The target is hemerythrin from Ferrovibrio sp.

Target sequence, possibly a single domain of the protein: MNSMTMCRCATLETIDVRFLAQGIRNALILGNTVRLMPGQAFLFVSDRDPKPFFYQLKNGFPGIFRWDYLGQGPDIWQICITRIAT

Starting antibody Fv, with heavy and light chains each numbered sequentially: VH: EVQLVESGGDLVKPGGSLKLSCAASGFTFRYYPMSWVRQTPDKRLEWVATINQAGDTTYYPDTVKGRFTISRDNAKNTLYLQMSSLKSEDTAMYYCTRLYYLTKKTGPLMTYWGQGTSVTVSS VL: NIMMTQSPSSLAVSAGEKVTMNCKSSQSLLYSKYGINLLAWYQQKPGQSPKLLIYWASNRYSGVPDRFTGSGSGTDFTLTISSVQTEDLAVYYCHQSASSPPYTFGGGTKLEIK

Computed backbone of the complex, before any changes:
């Protein structure tokens, strides 16, 4: 199943957080996530699996955001975060 | 460890052509946009060319646009700069750089630099 | 095009002294969406290529000693070395990477150690 057909990230901003310190990285990803309007998405690029942040969104904002892996390593993780249109 | 090694610098006459190479190792080359930056004899630094990861989007300042072509071969982990219609003001040390962008709307940081290759344009 | 002006062009100090060097841009470098200034500092030691020292005006790149401090916003930026070491002998360049090329460097500040 191709997650790209469920994500519109190709039309939105891509944020590359590789090589940033974890605190800066978390602040940028969270800031972009909370600024999403319904139906909007952004893509971020990481040098490691950002799974802790996935659980942060799942637990803190249940049902608000969709998380799609577009690339799953081993060197590059690409994640699309979408604010669900309701 | 990240390594960028430039080669192909030479003495050439005005109007001549030269192709520079930059061999990359220690990282997955295709994942990173790349640039050439030059340093003139008076030690000024000048951005020369940028290429995206896929090699299908390039940018140049007006000073070299139409004369220089940046390209890459991701299978060979090599960046190139084809220079033509060379002028004396193109005399410089040419550095290959690996770029980091926060986004496409924020310009790059040059996080790694090669050792440079020297180009002299003189009659 | 954004013009970058550095001052002074050179200075000499004794080891242990504090130094301050300045960089001014002809246009604001503030990227308001993220609240960051698109200004970096590069260090070039004798016989070496430049290396990234400070990014987004005030963030030290990995491995950079905490004696290096970047500050400023908008059009006026400062690099400070709190206690200069002999290995800090270098030319320091500021560089703007605002949203559209060309991306331009300042003329450099040469730091010499007495």

Nothing here has been assayed, so every structure and every effect on binding is a model's prediction.

The first design makes the change heavy T103I in CDR-H3, where the threonine rests against target E13 and I15. Here T103I is predicted to lower binding sharply. The model cannot place the variant on the target with any certainty, so there are no new contacts to read. Isoleucine keeps the branched shape of threonine but is larger and lacks the hydroxyl, which suggests a tight or partly polar site. The starting design remains the parent.

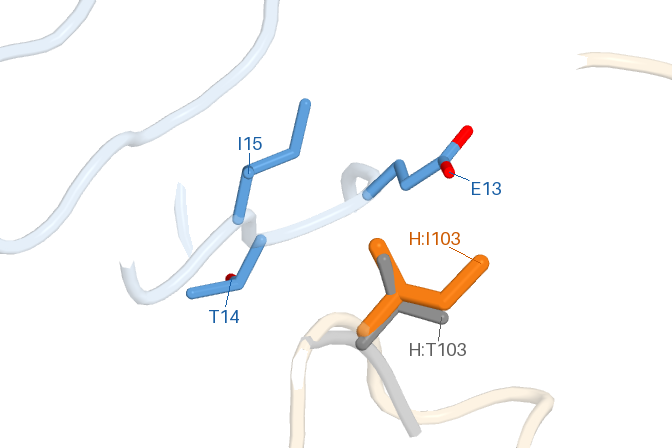
Heavy T103I beside target E13, T14 and I15, with the old side chain in gray, the new one in orange and the target's residues in blue. Throughout, dashed lines are the polar contacts of just the one model drawn; a bond that most other predictions lack is treated as absent in the text.

Next is light Y31M, in CDR-L1, at a tyrosine that only grazes target E13. When Y31M is applied, contact with the target should weaken. The methionine finds no lasting partner, and nearby light Y34 loses its hydrogen bond to target N32. The ring at 31 may therefore matter mostly as a brace for the loop. The tyrosine stays.

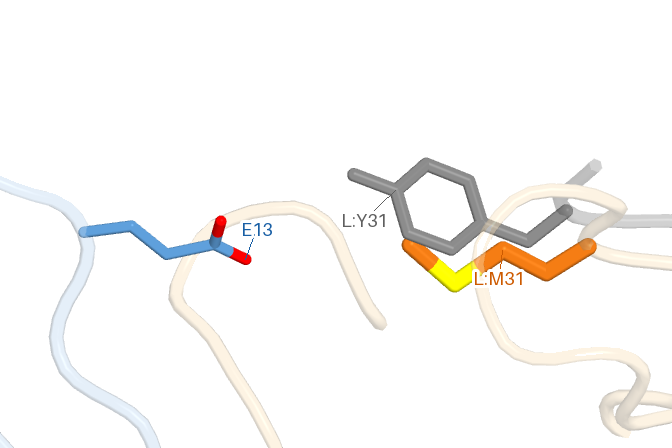
Light Y31M with target E13.

Two CDR-H3 changes now come together, heavy Y100H and heavy K105E. Y100 lies against target D16 and hydrogen bonds to its backbone, while K105 has no regular contact with the target. Think of the pair as a predicted upgrade to binding. H100 keeps both interactions with D16 and also reaches target F19, and E105 stays clear of the target. Elsewhere, light Y55 and N59 pick up target I24, while heavy L102 lets go of target I15. The smaller ring may let the antibody settle differently, but the charge reversal at 105 could also contribute, and this design cannot separate them. Both changes go into the new parent.

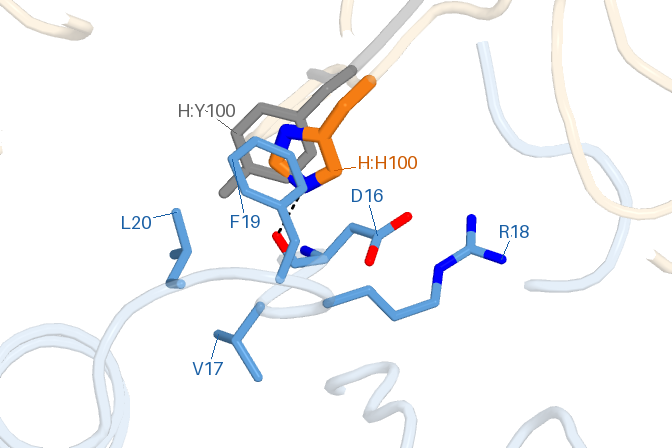
Heavy Y100H with target D16, V17, R18, F19 and L20.

The following design combines heavy Y101R with light Y34F. Heavy Y101, in CDR-H3, just brushes target M1 and D16. Light Y34, in CDR-L1, hydrogen bonds to target E13 and N32 and leans on L28 and N32. Here the two changes lower predicted binding severely, and no dependable complex emerges. Phenylalanine lacks the hydroxyl for those hydrogen bonds, which is a plausible cause, though an arginine in CDR-H3 could be disruptive in its own right. Neither is kept.

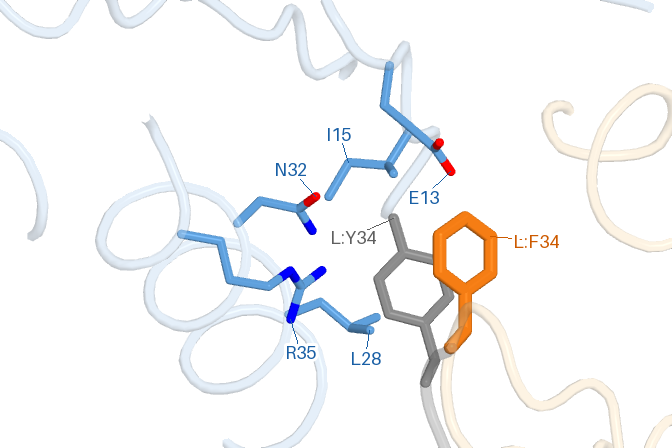
Light Y34F laid onto the earlier design's pose, with target E13, I15, L28, N32 and R35.

Light K33E reverses the charge of a CDR-L1 lysine that forms a salt bridge with target E13. When K33E is applied, contact with the target should weaken greatly. The model loses any convincing binding mode. The simplest reading is electrostatic: an attractive pair gives way to neighboring carboxylates that repel each other. The parent keeps its lysine.

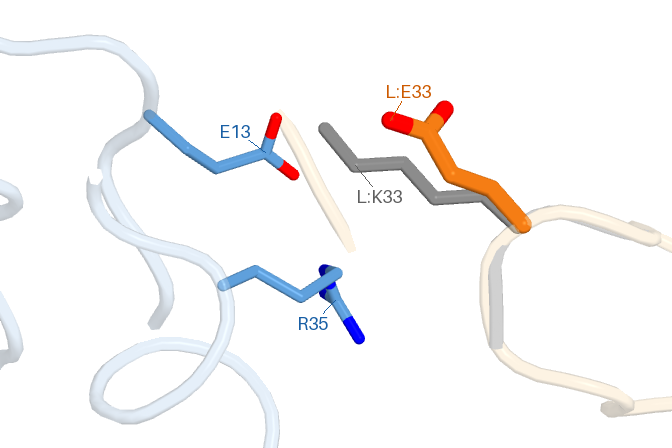
Light K33E laid onto the earlier design's pose, with target E13 and R35.

Heavy T103K returns to the threonine that sits against target E13 and I15. Think of T103K as a major downgrade to predicted binding, with no trustworthy placement on the target. A lysine could in principle pair with E13, but it is also much longer than threonine. Since a hydrophobic and a charged replacement both fare badly, the position probably needs the small size of threonine, its hydroxyl, or both. T103 is retained.

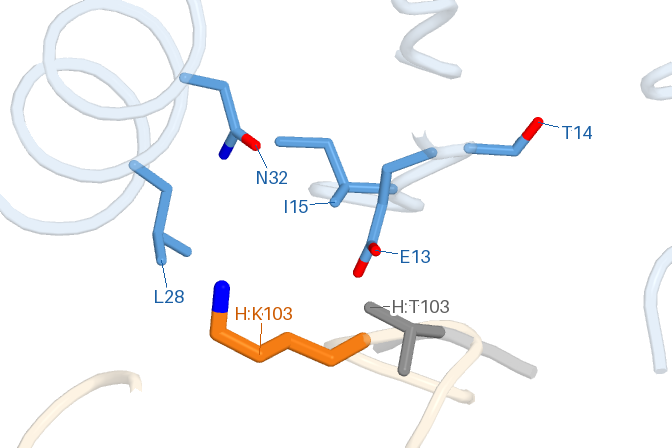
Heavy T103K laid onto the earlier design's pose, with target E13, T14, I15, L28 and N32.

Light Y61F removes the hydroxyl from a CDR-L2 tyrosine that lies against target F19. Here Y61F keeps predicted binding about steady. The phenylalanine meets F19 as the tyrosine does, so the hydroxyl seems to contribute little. With no clear gain, the parent is unchanged.

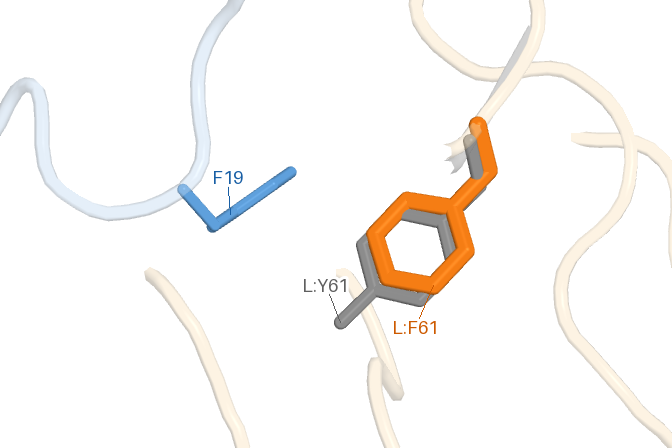
Light Y61F with target F19.

In CDR-H1, heavy T28P replaces a threonine that hydrogen bonds to target D75. When T28P is applied, the hold on the target should strengthen. Proline gives up the hydrogen bond and simply rests against D75. A hydrogen bond to a surface aspartate competes with water and is often worth little, whereas proline restricts the backbone and may hold the loop in a suitable shape. This design becomes the parent.

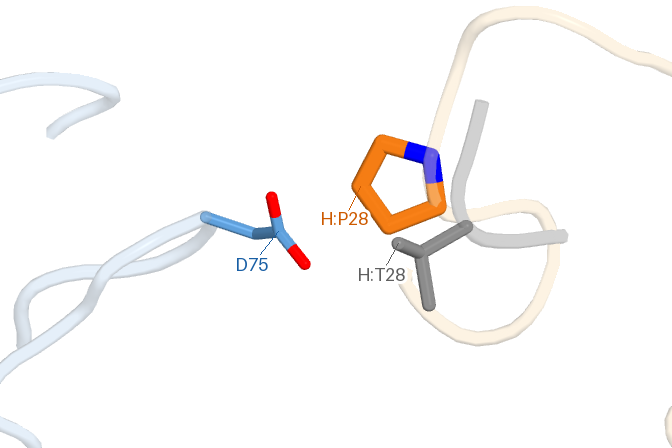
Heavy T28P with target D75.

Heavy H100N comes next. In the current parent, the histidine hydrogen bonds to the backbone of target D16 and R18 and nestles against D16, R18 and F19. Think of H100N as a steep downgrade to modelled binding. The antibody shifts on the target, and the asparagine retains only the contact with F19. Heavy Y32, R98 and T111 all lose touch with that same phenylalanine. Asparagine can mimic some of the hydrogen bonding of histidine, but it is shorter and has no ring, so it probably cannot fill the space and reach the backbone together. H100 stays.

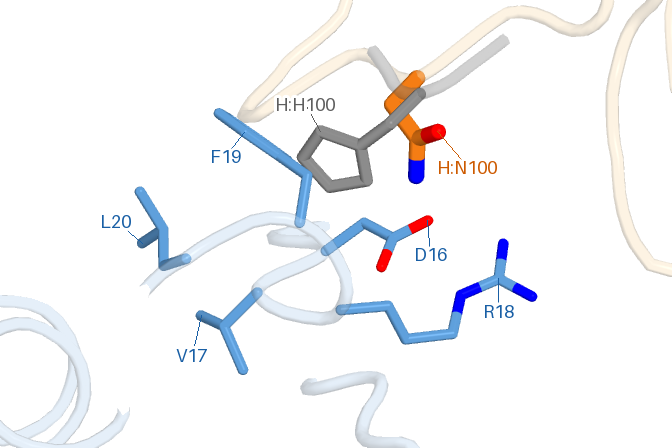
Heavy H100N with target D16, V17, R18, F19 and L20.

Heavy H100R puts a longer, positive side chain in place of the same histidine, with its backbone hydrogen bonds to target D16 and R18 and its contact with F19. Here H100R is expected to lower binding drastically, and the model finds no reliable way to dock it. Arginine may be too long for the site, and its charge would come close to target R18. Tyrosine and histidine both support a bound complex while asparagine and arginine do poorly, which points to a preference for a ring that can hydrogen bond. The change is dropped.

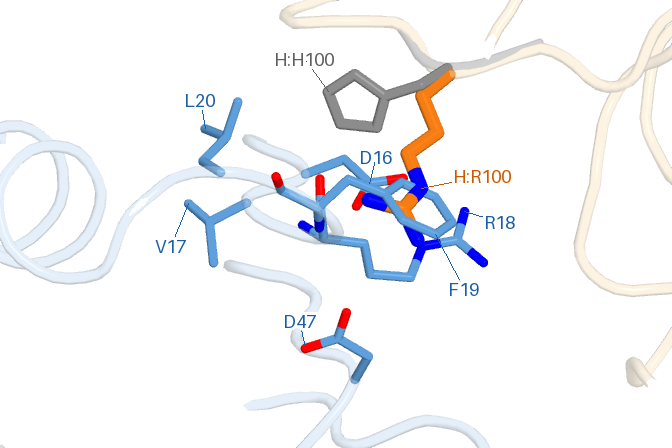
Heavy H100R laid onto the earlier design's pose, with target D16, V17, R18, F19, L20 and D47.

Light Y34N and light Y55W are made together. Y34 hydrogen bonds to target E13 and N32 and covers L28 and N32. Y55, a framework residue, lies against target L20 and I24 and hydrogen bonds to the backbone of A21. When both changes are applied, contact with the target should weaken dramatically. No credible complex is modelled. Asparagine is probably too short to stand in for Y34, and tryptophan at 55 adds bulk while removing the hydroxyl. Either could account for the loss, and both are discarded.

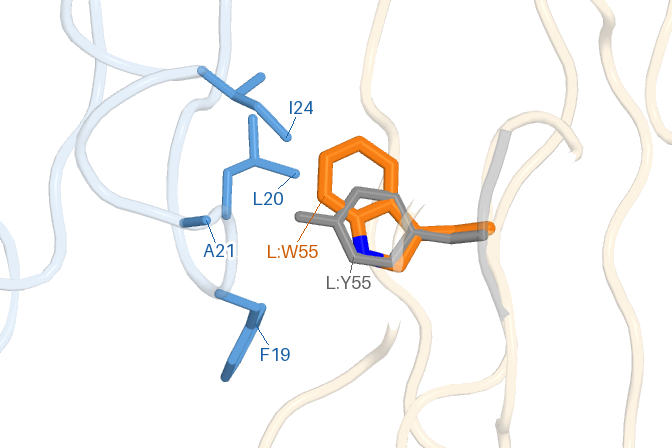
Light Y55W laid onto the earlier design's pose, with target F19, L20, A21 and I24.

Another double change pairs heavy Y32S with light Y55N. Heavy Y32, in CDR-H1, sits against target R18 and F19, and light Y55 contacts target L20, I24 and the A21 backbone. Think of this pair as a large predicted downgrade to binding. The variant has no well-defined position on the target. Swapping both rings for small polar groups presumably strips much of the cover from the R18 to I24 stretch, although the share due to each is unknown. The parent stands.

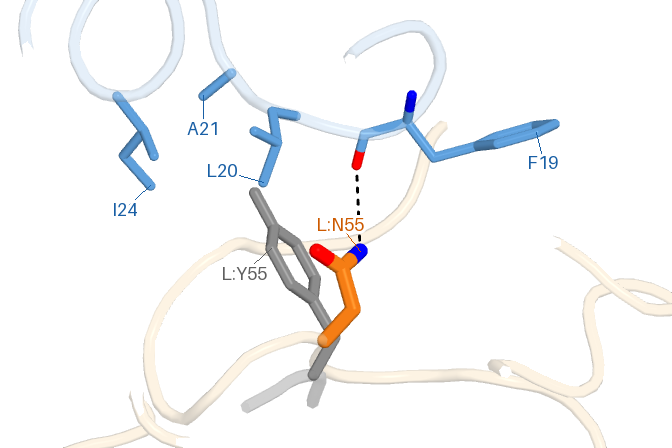
Light Y55N with target F19, L20, A21 and I24.

Heavy R30Y changes a CDR-H1 arginine that makes no persistent contact with the target. Here R30Y lowers predicted binding. The tyrosine does not engage the target either, so the contacts offer no explanation. The arginine is kept.

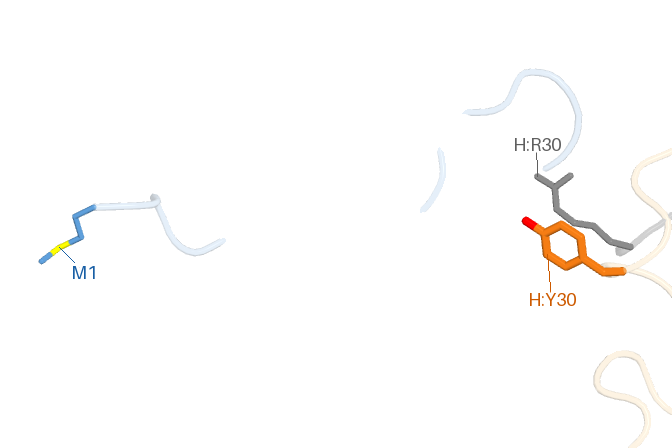
Heavy R30Y with target M1.

Heavy T111A trims a CDR-H3 threonine that touches target F19. When T111A is applied, contact with the target should weaken substantially. Alanine no longer reaches the target, and light Y55 loses its hydrogen bond to the backbone of target A21. The threonine probably helps seat F19, and with it the adjoining stretch of loop that the light chain reads. The change is not carried forward.

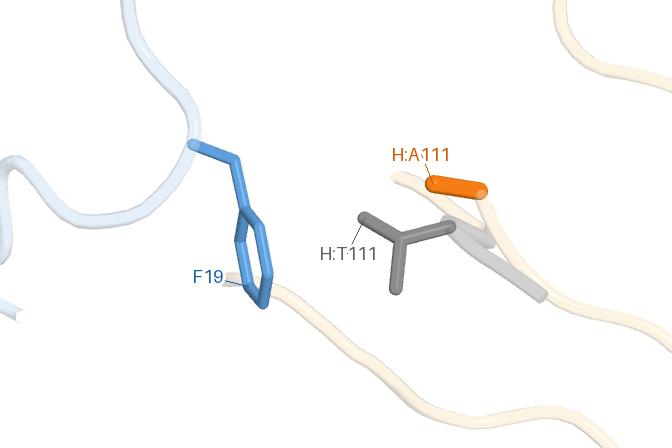
Heavy T111A with target F19.

Light Y61K revisits the CDR-L2 tyrosine, which in the present parent makes only glancing contact with target F19. Think of Y61K as a predicted upgrade to binding. The lysine lies against F19, and heavy L109, light L52 and light Y55 now close around that ring too. In exchange, heavy Y32 and R98 release F19, and heavy H100 no longer presses against target D16. Tyrosine and phenylalanine behave alike at 61, so the flexibility of lysine may be what counts, letting F19 settle among the hydrophobic residues between the two chains. This design is the new parent.

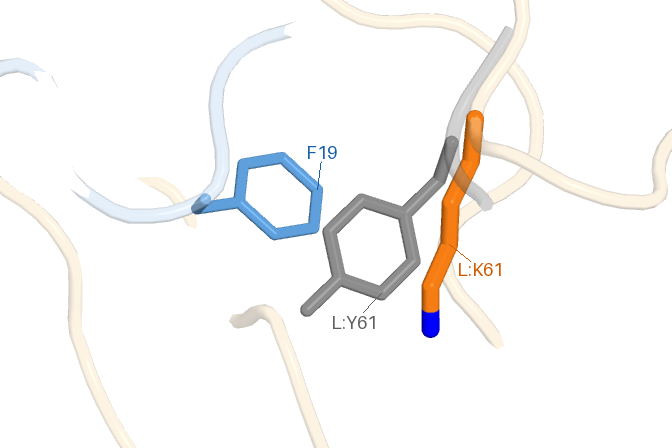
Light Y61K with target F19.

Light Y34T changes, on its own, the tyrosine that hydrogen bonds to target E13 and N32 and rests on L28 and N32. Here Y34T lowers computed binding by a wide margin. The threonine makes no stable contact with the target. Across the interface, heavy H100 regains its contact with target D16 but loses L20 and R18, including the backbone hydrogen bond to R18. A hydroxyl on a short side chain is apparently not enough. Taken with the paired designs carrying phenylalanine and asparagine, this suggests that the site needs both the reach of the ring and the polar tip. Y34 stays.

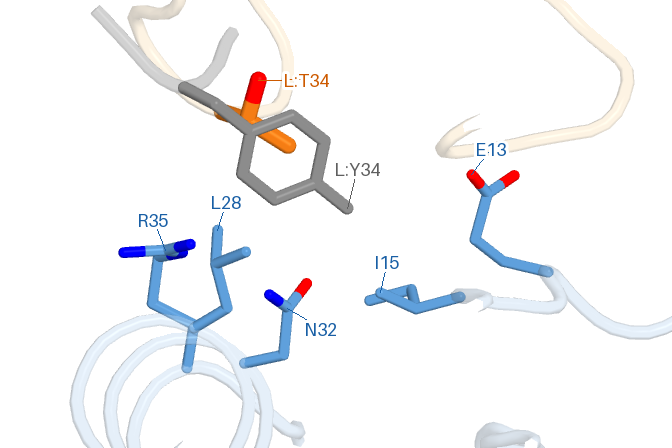
Light Y34T with target E13, I15, L28, N32 and R35.

The best design overall carries heavy T28P, Y100H and K105E together with light Y61K. It is predicted to bind far better than the starting antibody, and its interface is modelled with confidence.

Final sequence: VH: EVQLVESGGDLVKPGGSLKLSCAASGFPFRYYPMSWVRQTPDKRLEWVATINQAGDTTYYPDTVKGRFTISRDNAKNTLYLQMSSLKSEDTAMYYCTRLHYLTKETGPLMTYWGQGTSVTVSS VL: NIMMTQSPSSLAVSAGEKVTMNCKSSQSLLYSKYGINLLAWYQQKPGQSPKLLIYWASNRKSGVPDRFTGSGSGTDFTLTISSVQTEDLAVYYCHQSASSPPYTFGGGTKLEIK

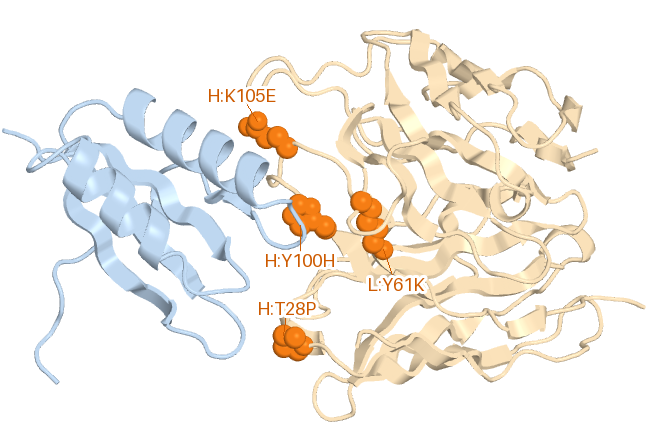
The whole final complex, with the target in pale blue, the binder in pale orange and the side chains that differ from the start as orange spheres.

The predictions favor a binder that grips the target from D16 to A21 by both backbone and side chains. Heavy 100 does best with a ring that can hydrogen bond, here a histidine reaching the backbone of target D16 and R18. Heavy L102 adds a main-chain hydrogen bond to D16, and heavy Y31 and Y32 attend to R18. Target F19 is best enclosed by heavy H100, L109 and T111 and light L52, Y55 and K61, with lysine preferred over an aromatic ring at 61.

The hydrophobic patch of target L20, I24 and L28 is covered mainly by the aromatic rings of light Y55 and W56, and Y55 also bonds to the A21 backbone. Target E13 calls for a positive charge at light 33 and a tyrosine at light 34 that can reach N32 as well. At the edge, by target D75, proline at heavy 28 is favored over a hydrogen-bonding threonine.

The predictions argue against an acid at light 33, a short side chain at light 34 or heavy 111, asparagine or arginine at heavy 100, and larger replacements for heavy T103. Replacing light Y55 also looks risky, though it is only tested alongside other changes. Even light Y31 and heavy R30, which have little or no direct contact with the target, are predicted to do better than the substitutes tried.